# Reading a minibinder's interface with a YbaK domain protein

The starting design was a helical minibinder of 84 residues, modelled with its second helix lying against the target, a YbaK/aminoacyl-tRNA synthetase-associated domain-containing protein from a Candidatus Woesearchaeota archaeon. All structures and binding effects here came from computation, not experiment.

Target: MTVHDDIIAVLDREGVDYTLLEHDHVHTSNDAAKVRGTKLEEAAKALVLEAKNDGERFVFMCVVNGHRRVDLKKVKLLIGTKNASLAHPDTVFERTGCKVGTVPPFPALLGLKGYADEAILEQEHVVFSAASHYKSVRMRSEDWLRVSGCTLAAIGKN

Starting binder: MSKAEKIFYDLQEEVYEAVYLGEDAASLKVDELEDRIEDLGIDEDDEIYKDLLDKIEKLSKDIEAFFKGEKDELLKGIKELKNQ

Structure prediction before any mutation:
């Protein structure tokens, strides 16, 4: 059973309305908007970060809109850490089973703590990778937040 | 070269590598670079420190311009670094 299948199973079990988009290969966030036929602002970008506190490694997810970026200073304040960085691609694959760029914004499913930027709810819908360069999901942002396991936080910037 | 300059140079290379992963990755790596330099506790009036902050700001702007399709300056920097 793949991560893609697990996402669909979660959405079906929760009874949420969603659209499965099948498309050509997605390479970047801007490319994704064109390929999917959706707005850049609707994209939900899942970034896997890591922090170290006294030798303890903490790997977690941050989710921001397609037109915004993660604010590392806000993230460090939220987590209570002096050090945070983007997780290495090998760590991303090890922890999620997904390649960088295909990681879906479902931290609970992936066994990660996850935070969503508060601005993500300014969009009525979100669109994101369904653990594939070729498949995406579009659904209401409030439904996504409810089923994804993200905690809202101020973690984004323009 | 100072400790701060070594850190900058090393992480700058990581920024260039992160460009291939996308703008978000590159931007985060620049933020990490700035944090590492700030954590050294160098006097804010130190000339090397001020020069490094200017370089970090330029790197951030070059990344932004590159992903907007406005300039190839970032690629020139990558080539020059790799050719040293």
């Amino acid at each position: 059973m793949t991560v893609h299948d697990d996402i669909i199973a979660v959405l079906d079990r929760e009874g949420v309305d969603y659209t499965l988009l099948e498309h050509d290969h997605v390479h970047t966030s801007n490319d994704a908007a064109k390929v999917r036929g959706t707005k850049l602002e609707e994209a939900a970008k899942a970034l896997v970060l890591e922090a170290k506190n006294d030798g303890e490694r903490f790997v977690f997810m941050c989710v921001v809109n397609g037109h915004r970026r993660v604010d590392l200073k806000k993230v460090k304040l939220l987590i209570g850490t002096k050090n945070a960085s983007l997780a290495h691609p090998d760590t991303v694959f090890e922890r999620t089973g997904c390649k960088v760029g295909t990681v879906p914004p479902f931290p609970a499913l992936l066994g990660l703590k996850g935070y969503a930027d508060e601005a993500i709810l300014e969009q009525e819908h979100v669109v994101f990778s369904a653990a594939s360069h070729y498949k995406s999901v579009r659904m209401r942002s409030e439904d996504w937040l409810r089923v994804s396991g993200c905690t809202l936080a101020a973690i984004g910037k323009n | 070269m100072s400790k701060a300059e070594k850190i900058f140079y090393d992480l700058q290379e990581e920024v260039y590598e992160a460009v291939y992963l996308g703008e978000d990755a590159a931007s985060l790596k620049v933020d990490e670079l700035e944090d590492r330099i700030e954590d050294l506790g160098i006097d804010e009036d130190d000339e090397i420190y001020k020069d490094l902050l200017d370089k970090i700001e330029k790197l951030s702007k070059d990344i932004e311009a590159f992903f907007k399709g406005e300039k190839d300056e970032l690629l020139k920097g990558i080539k020059e670094l790799k050719n040293q």

The binder's Leu28 sat in a hydrophobic patch, while its Asp24, Asp31, Asp35 and Glu38 formed salt bridges with target lysines. From the first helix, Leu21 reached the target's Pro89. Each variant was built on and compared with the template, meaning the best design so far. Edits always refer to the binder.

## The Lys45 contact and the first helix

The first variant combined D24S and E32D. Asp24 had formed a salt bridge with the target's Lys45, while Glu32 only grazed its Leu72 and Ser85. Carrying both edits, the binder was predicted to interact far more weakly than the template. It could not be placed reliably on the target. Losing the charge pair is a plausible cause, though shortening residue 32 may have contributed.

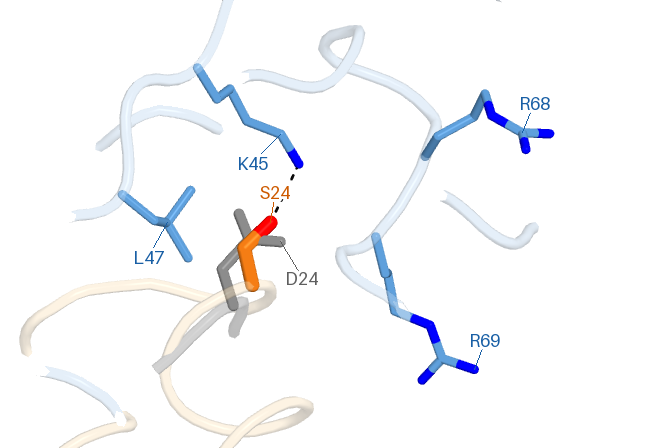
D24S near the target's Lys45, Leu47, Arg68 and Arg69, with the old side chain gray, the new one orange and target residues blue. These views use one predicted model apiece and draw its polar contacts as dashes; the text follows the consensus of the predictions, so the two can differ.

L21Q replaced the leucine resting on the target's Pro89. This form was predicted to grip about as tightly as the template, and was not kept. Glutamine touched both Pro89 and Val100 of the target, suggesting that this spot does not require a hydrophobic side chain.

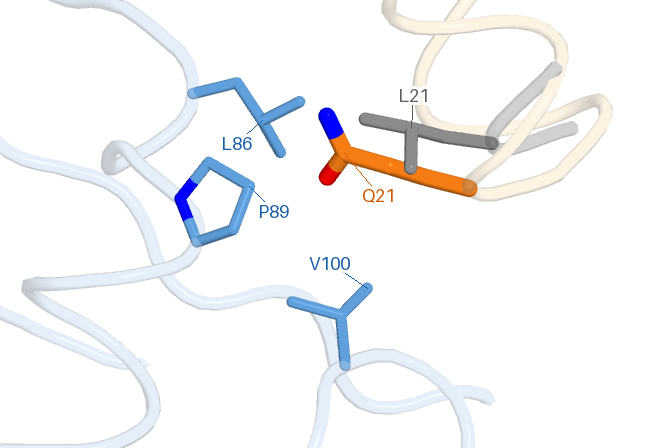
L21Q beside the target's Leu86, Pro89 and Val100.

## The hydrophobic patch and Arg69

Next came L28D with D39M. Leu28 had nestled among the target's Leu49, Val70, Leu72 and Leu86, whereas Asp39 had no lasting contact. For this variant, expected binding was far weaker than the template's. No dependable pose emerged. Burying a carboxylate among hydrocarbon side chains costs it its water, so L28D is the likelier culprit.

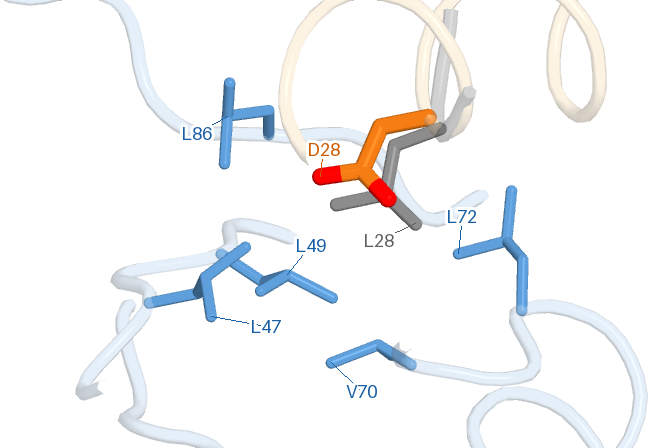
L28D, laid onto the earlier pose, among the target's Leu47, Leu49, Val70, Leu72 and Leu86.

S27L enlarged a serine that had just brushed the target's Arg69. Affinity was estimated to be higher, and this variant became the template. Leu27 lay against Arg69, and the binder's Phe67 gained contact with the target's Asn30. Arginine has a hydrocarbon stretch beneath its charged tip, which probably gave leucine a useful surface.

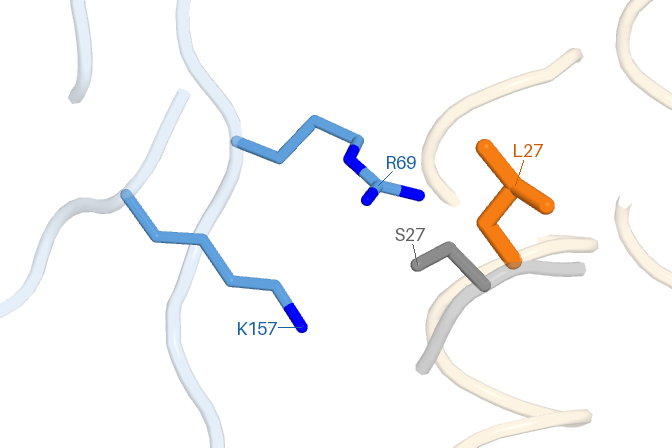
S27L with the target's Arg69 and Lys157.

L27S, L28M and D35N altered, respectively, the contacts with the target's Arg69, its hydrophobic patch, and its Lys73 and Lys76. Modelled in complex, this variant appeared a much weaker binder. Ser27 hydrogen-bonded to Arg69 and Met28 kept leucine's partners, but Asn35 merely touched Lys73, without either salt bridge. The binder's Glu23 and Asp24 also lost hydrogen bonds. Undoing S27L and removing a charge could both have mattered.

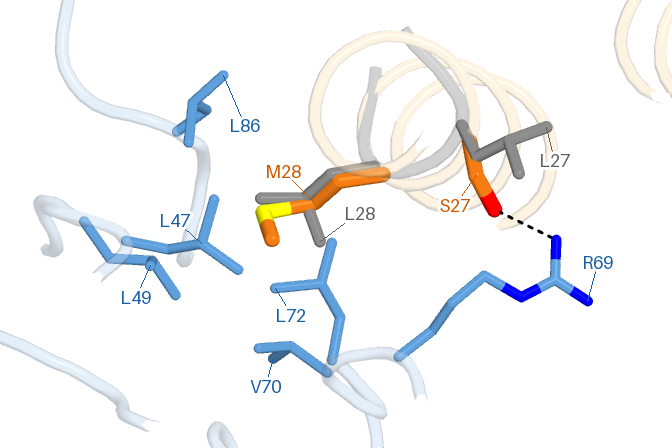
L28M and L27S with the target's Leu47, Leu49, Arg69, Val70, Leu72 and Leu86.

## Around Leu72 and Leu86

D31F and D35P replaced aspartates that had paired with target lysines, Asp31 with Lys157 and Asp35 with Lys73 and Lys76. Asp31 had also leaned on the target's Leu72. With these edits, the predicted interaction was far weaker, and the binder's position was uncertain. Besides removing the charges, the variant put proline within a helix, where it may have disrupted backbone hydrogen bonding.

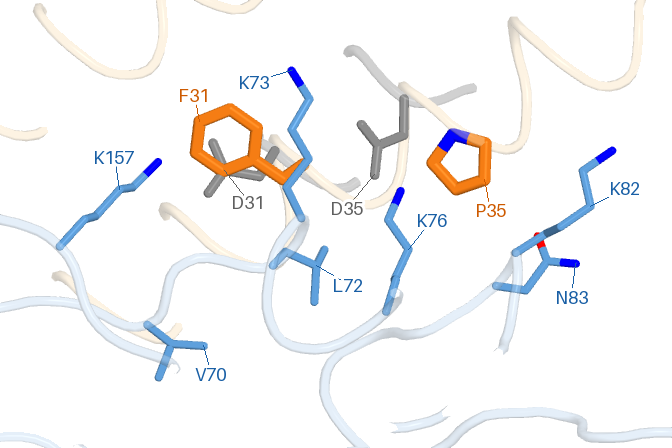
D31F and D35P near the target's Leu72, Lys73, Lys76 and Lys157.

L21Q returned, now with L28F. Leu21 had been touching the target's Pro89 and Val100, and Leu28 its hydrophobic patch. This form was predicted to grip more tightly, and both edits entered the template.

Gln21 kept the same partners, while Phe28 extended its reach to the target's Leu47 and Ser85. The binder's Ala25 met the target's Leu86, and Glu32 hydrogen-bonded to Ser85 and the Leu86 backbone, although contacts from Asp24 to the target's Ser29 and Phe67 to its Asn30 disappeared. Since L21Q alone had changed little, the ring filling the patch more fully is the likelier explanation.

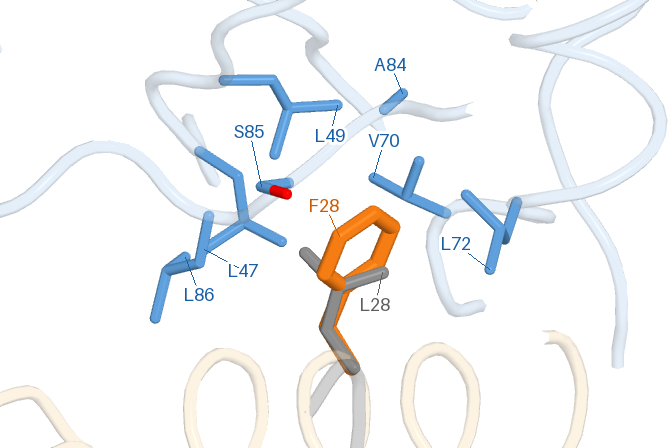
L28F among the target's Leu47, Leu49, Val70, Leu72, Ser85 and Leu86.

A25L, D31I and D39W came together. Ala25 had touched the target's Leu86, Asp31 its Leu72 and Lys157, and Asp39 had skimmed its Lys76 and Lys82. We would expect far weaker binding from this variant, which lacked a trustworthy pose. Crowding at position 25 and the missing charge at 31 are both reasonable suspects.

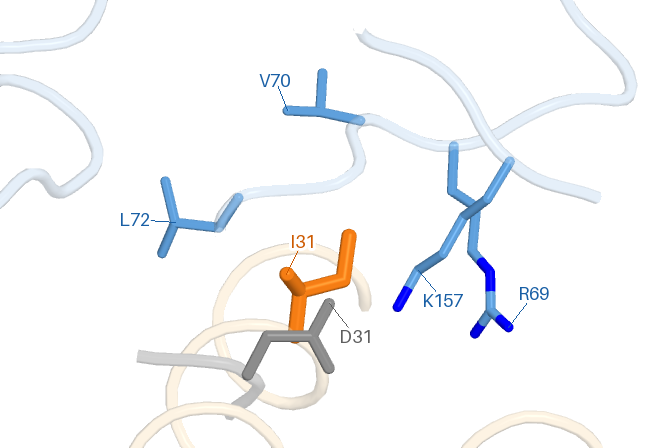
D31I beside the target's Arg69, Val70, Leu72 and Lys157.

E32Q and D35W changed the glutamate bonded to the target's Ser85 and Leu86, and the aspartate touching its Leu72 and paired with Lys76. Estimated affinity fell far below the template's. Gln32 bonded to the target's Ala84 backbone instead, and Trp35 rested on Lys73. Small gains elsewhere apparently could not offset the loss of the original hydrogen bonds and salt bridge.

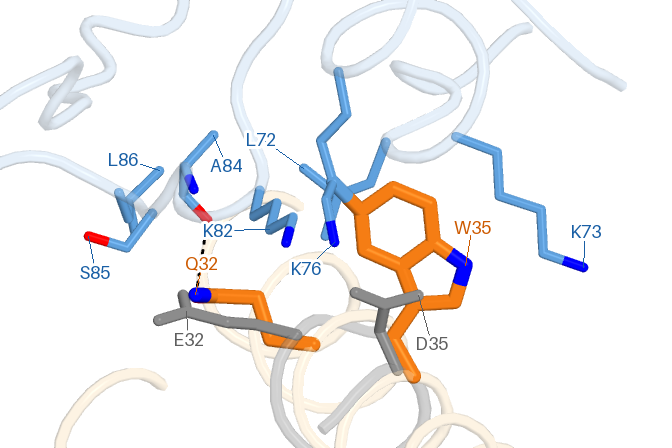
E32Q and D35W near the target's Leu72, Lys73, Lys76, Ala84, Ser85 and Leu86.

## The Asn30 and Leu86 edges

E23P, K29V and F67M were tested together. Glu23 and Lys29 had lightly touched the target's Asn30 and Leu86 respectively, and Phe67 had rested on its Thr28. The modelled variant seemed a weaker binder. Pro23 met Thr28, Val29 lay against Leu86, and Met67 made a backbone hydrogen bond to Asn30. These contacts do not explain the decline.

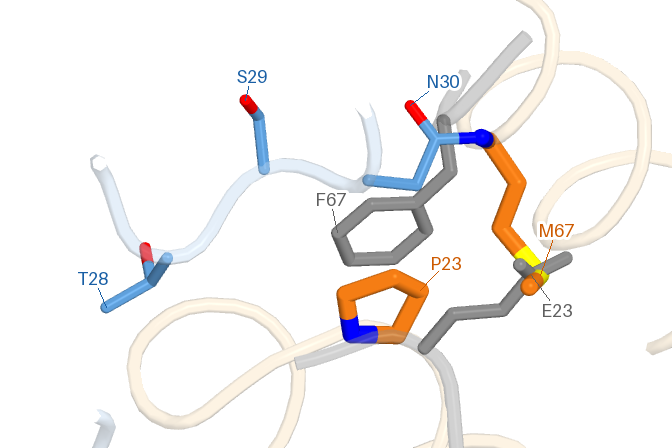
F67M and E23P near the target's Thr28, Ser29 and Asn30, with the old binder laid onto the new pose.

Another variant joined E23R and K29R, at those same lightly engaged positions, with E70N, in a loop without steady target contact. Carrying these edits, the binder formed a stronger predicted interaction and became the template.

Arg29 lay along the target's Leu86 and hydrogen-bonded to its backbone. Arg23 settled against the target's Asn30, despite the like charges of Lys45 and Arg69 nearby, while Asn70 stayed uninvolved. Arginine's reach and hydrogen-bond donors may explain the gain, but no edit was isolated.

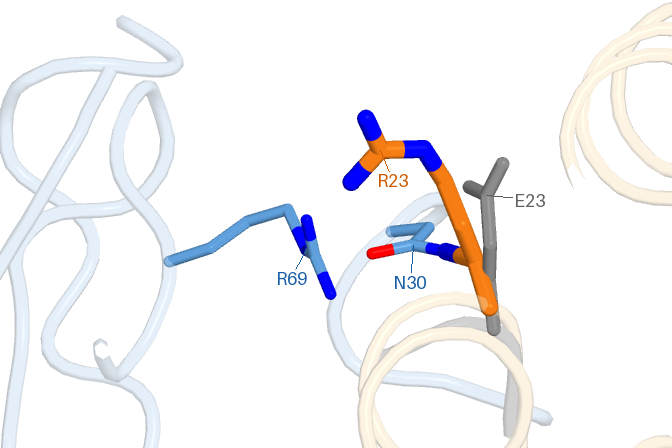
E23R beside the target's Asn30 and Arg69.

## Along the second helix

A25G, L27F and D31N followed. Ala25 had touched the target's Leu86, Leu27 had lain on Arg69 with a backbone hydrogen bond, and Asp31 now bridged to both Arg69 and Lys157. This form was predicted to grip far less tightly, and no convincing complex resulted. Asparagine keeps aspartate's shape without its charge, which may matter here, but helix-loosening glycine or the bulkier ring could also be responsible.

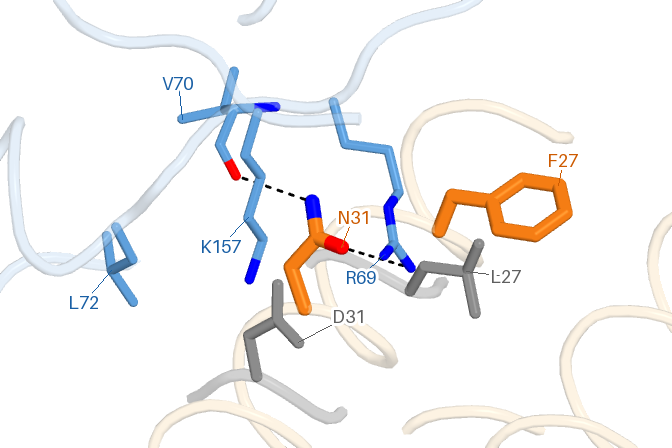
D31N and L27F with the target's Arg69, Val70, Leu72 and Lys157.

A18M and A25V enlarged alanines facing the target's Leu86, which Ala18 had grazed and Ala25 had contacted closely. Expected binding was far weaker than the template's. Met18 reached Leu86, but Val25 only skimmed it and Leu47. The binder's Arg29 lost its hold on Leu86, and Gln21 lost the target's Val100. The extra bulk may have propped the surfaces apart.

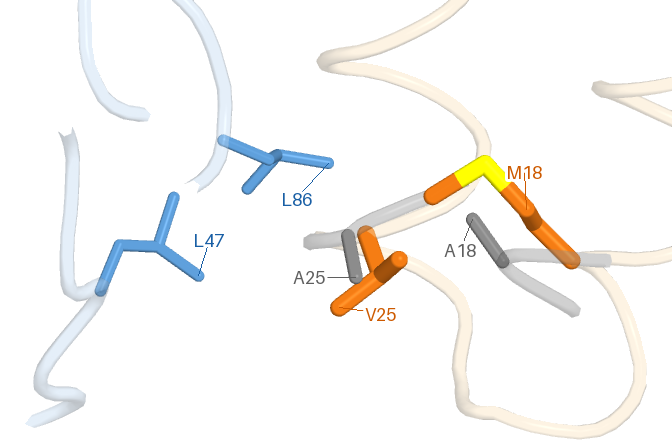
A25V and A18M beside the target's Leu47 and Leu86.

D35F alone replaced the aspartate that touched the target's Leu72 and paired with Lys76. Affinity was estimated to be lower. Phe35 lay against Leu72 and Lys73, but the Lys76 salt bridge vanished, as did the binder's Glu38 bridge to Lys73 and Glu32 hydrogen bond to Ser85. Beside these lysines, charge seems more valuable than hydrophobic surface, consistent with the other variants at 35.

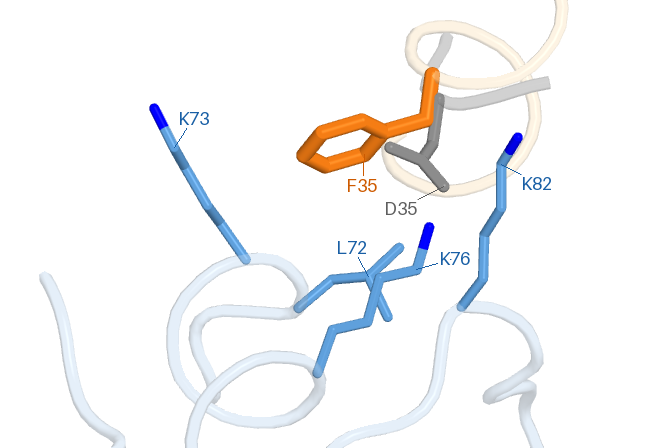
D35F near the target's Leu72, Lys73, Lys76 and Lys82.

R29M, D31Y and E38D changed residues bonded, respectively, to the target's Leu86 backbone, its Arg69 and Lys157, and its Lys73. In the model, this variant looked a much weaker binder, with no reliable placement. Methionine cannot supply arginine's side-chain hydrogen bond, tyrosine lacks aspartate's charge, and a shorter acid might miss Lys73, so the cause remains open.

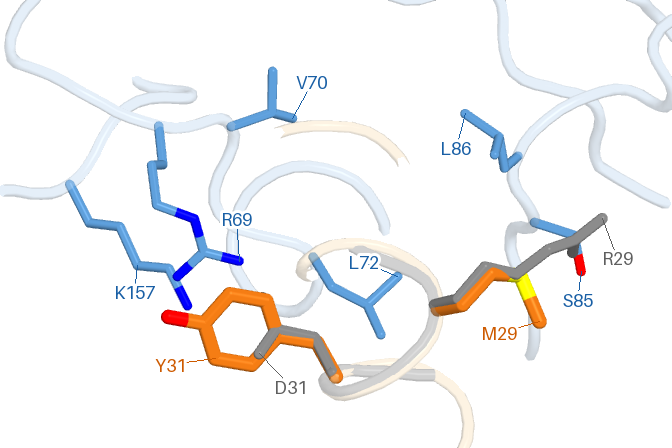
D31Y and R29M, laid onto the earlier pose, near the target's Arg69, Leu72, Leu86 and Lys157.

R23E and F28N replaced the arginine on the target's Asn30 and the ring in its hydrophobic patch. The predicted interaction was weaker than the template's, and the binder shifted. Glu23 met the target's His27 and Thr28, while Asn28 retained only Leu47 and Leu86. New salt bridges formed from the binder's Asp35 and Asp39, but Asp24, Ala25 and Leu27 lost contacts. An underfilled patch probably contributed, though the reversal at 23 may have too.

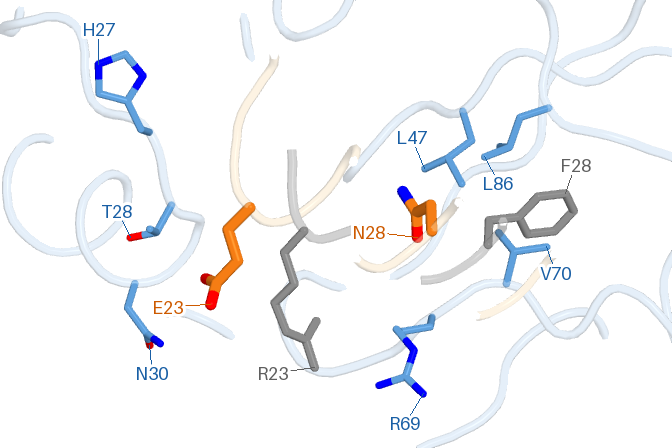
F28N and R23E with the target's His27, Thr28, Asn30, Leu47, Val70 and Leu86.

## What the target asks of a binder

The best design carried L21Q, E23R, S27L, L28F, K29R and E70N. It was predicted to bind far better than the start, with a confidently modelled interface.

Final binder: MSKAEKIFYDLQEEVYEAVYQGRDAALFRVDELEDRIEDLGIDEDDEIYKDLLDKIEKLSKDIEAFFKGNKDELLKGIKELKNQ

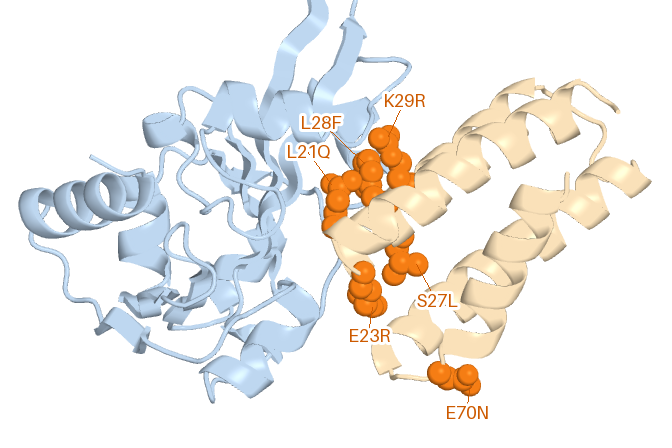
The final complex, with the target pale blue, the binder pale orange and side chains differing from the start as orange spheres.

The predictions favor a helix with phenylalanine at binder position 28, filling the target's patch of Leu47, Leu49, Val70, Leu72 and Leu86. Beside it, they favor leucine at 27 against the target's Arg69 and a small alanine at 25 against Leu86. Around this core they favor acids: Asp24 for the target's Lys45, Asp31 for Arg69 and Lys157, Asp35 for Lys76, Glu38 for Lys73, and Glu32 for hydrogen bonds to Ser85 and Leu86. Arginines at 23 and 29 suited the edges, and position 21 accepted leucine or glutamine.

The models argue against polar residues at 28, added bulk at 25, proline in the contact helix, and removing the acids, especially at 31 and 35. Most of these preferences were inferred from combined edits, so the evidence is firmest for leucine over serine at 27 and aspartate over phenylalanine at 35.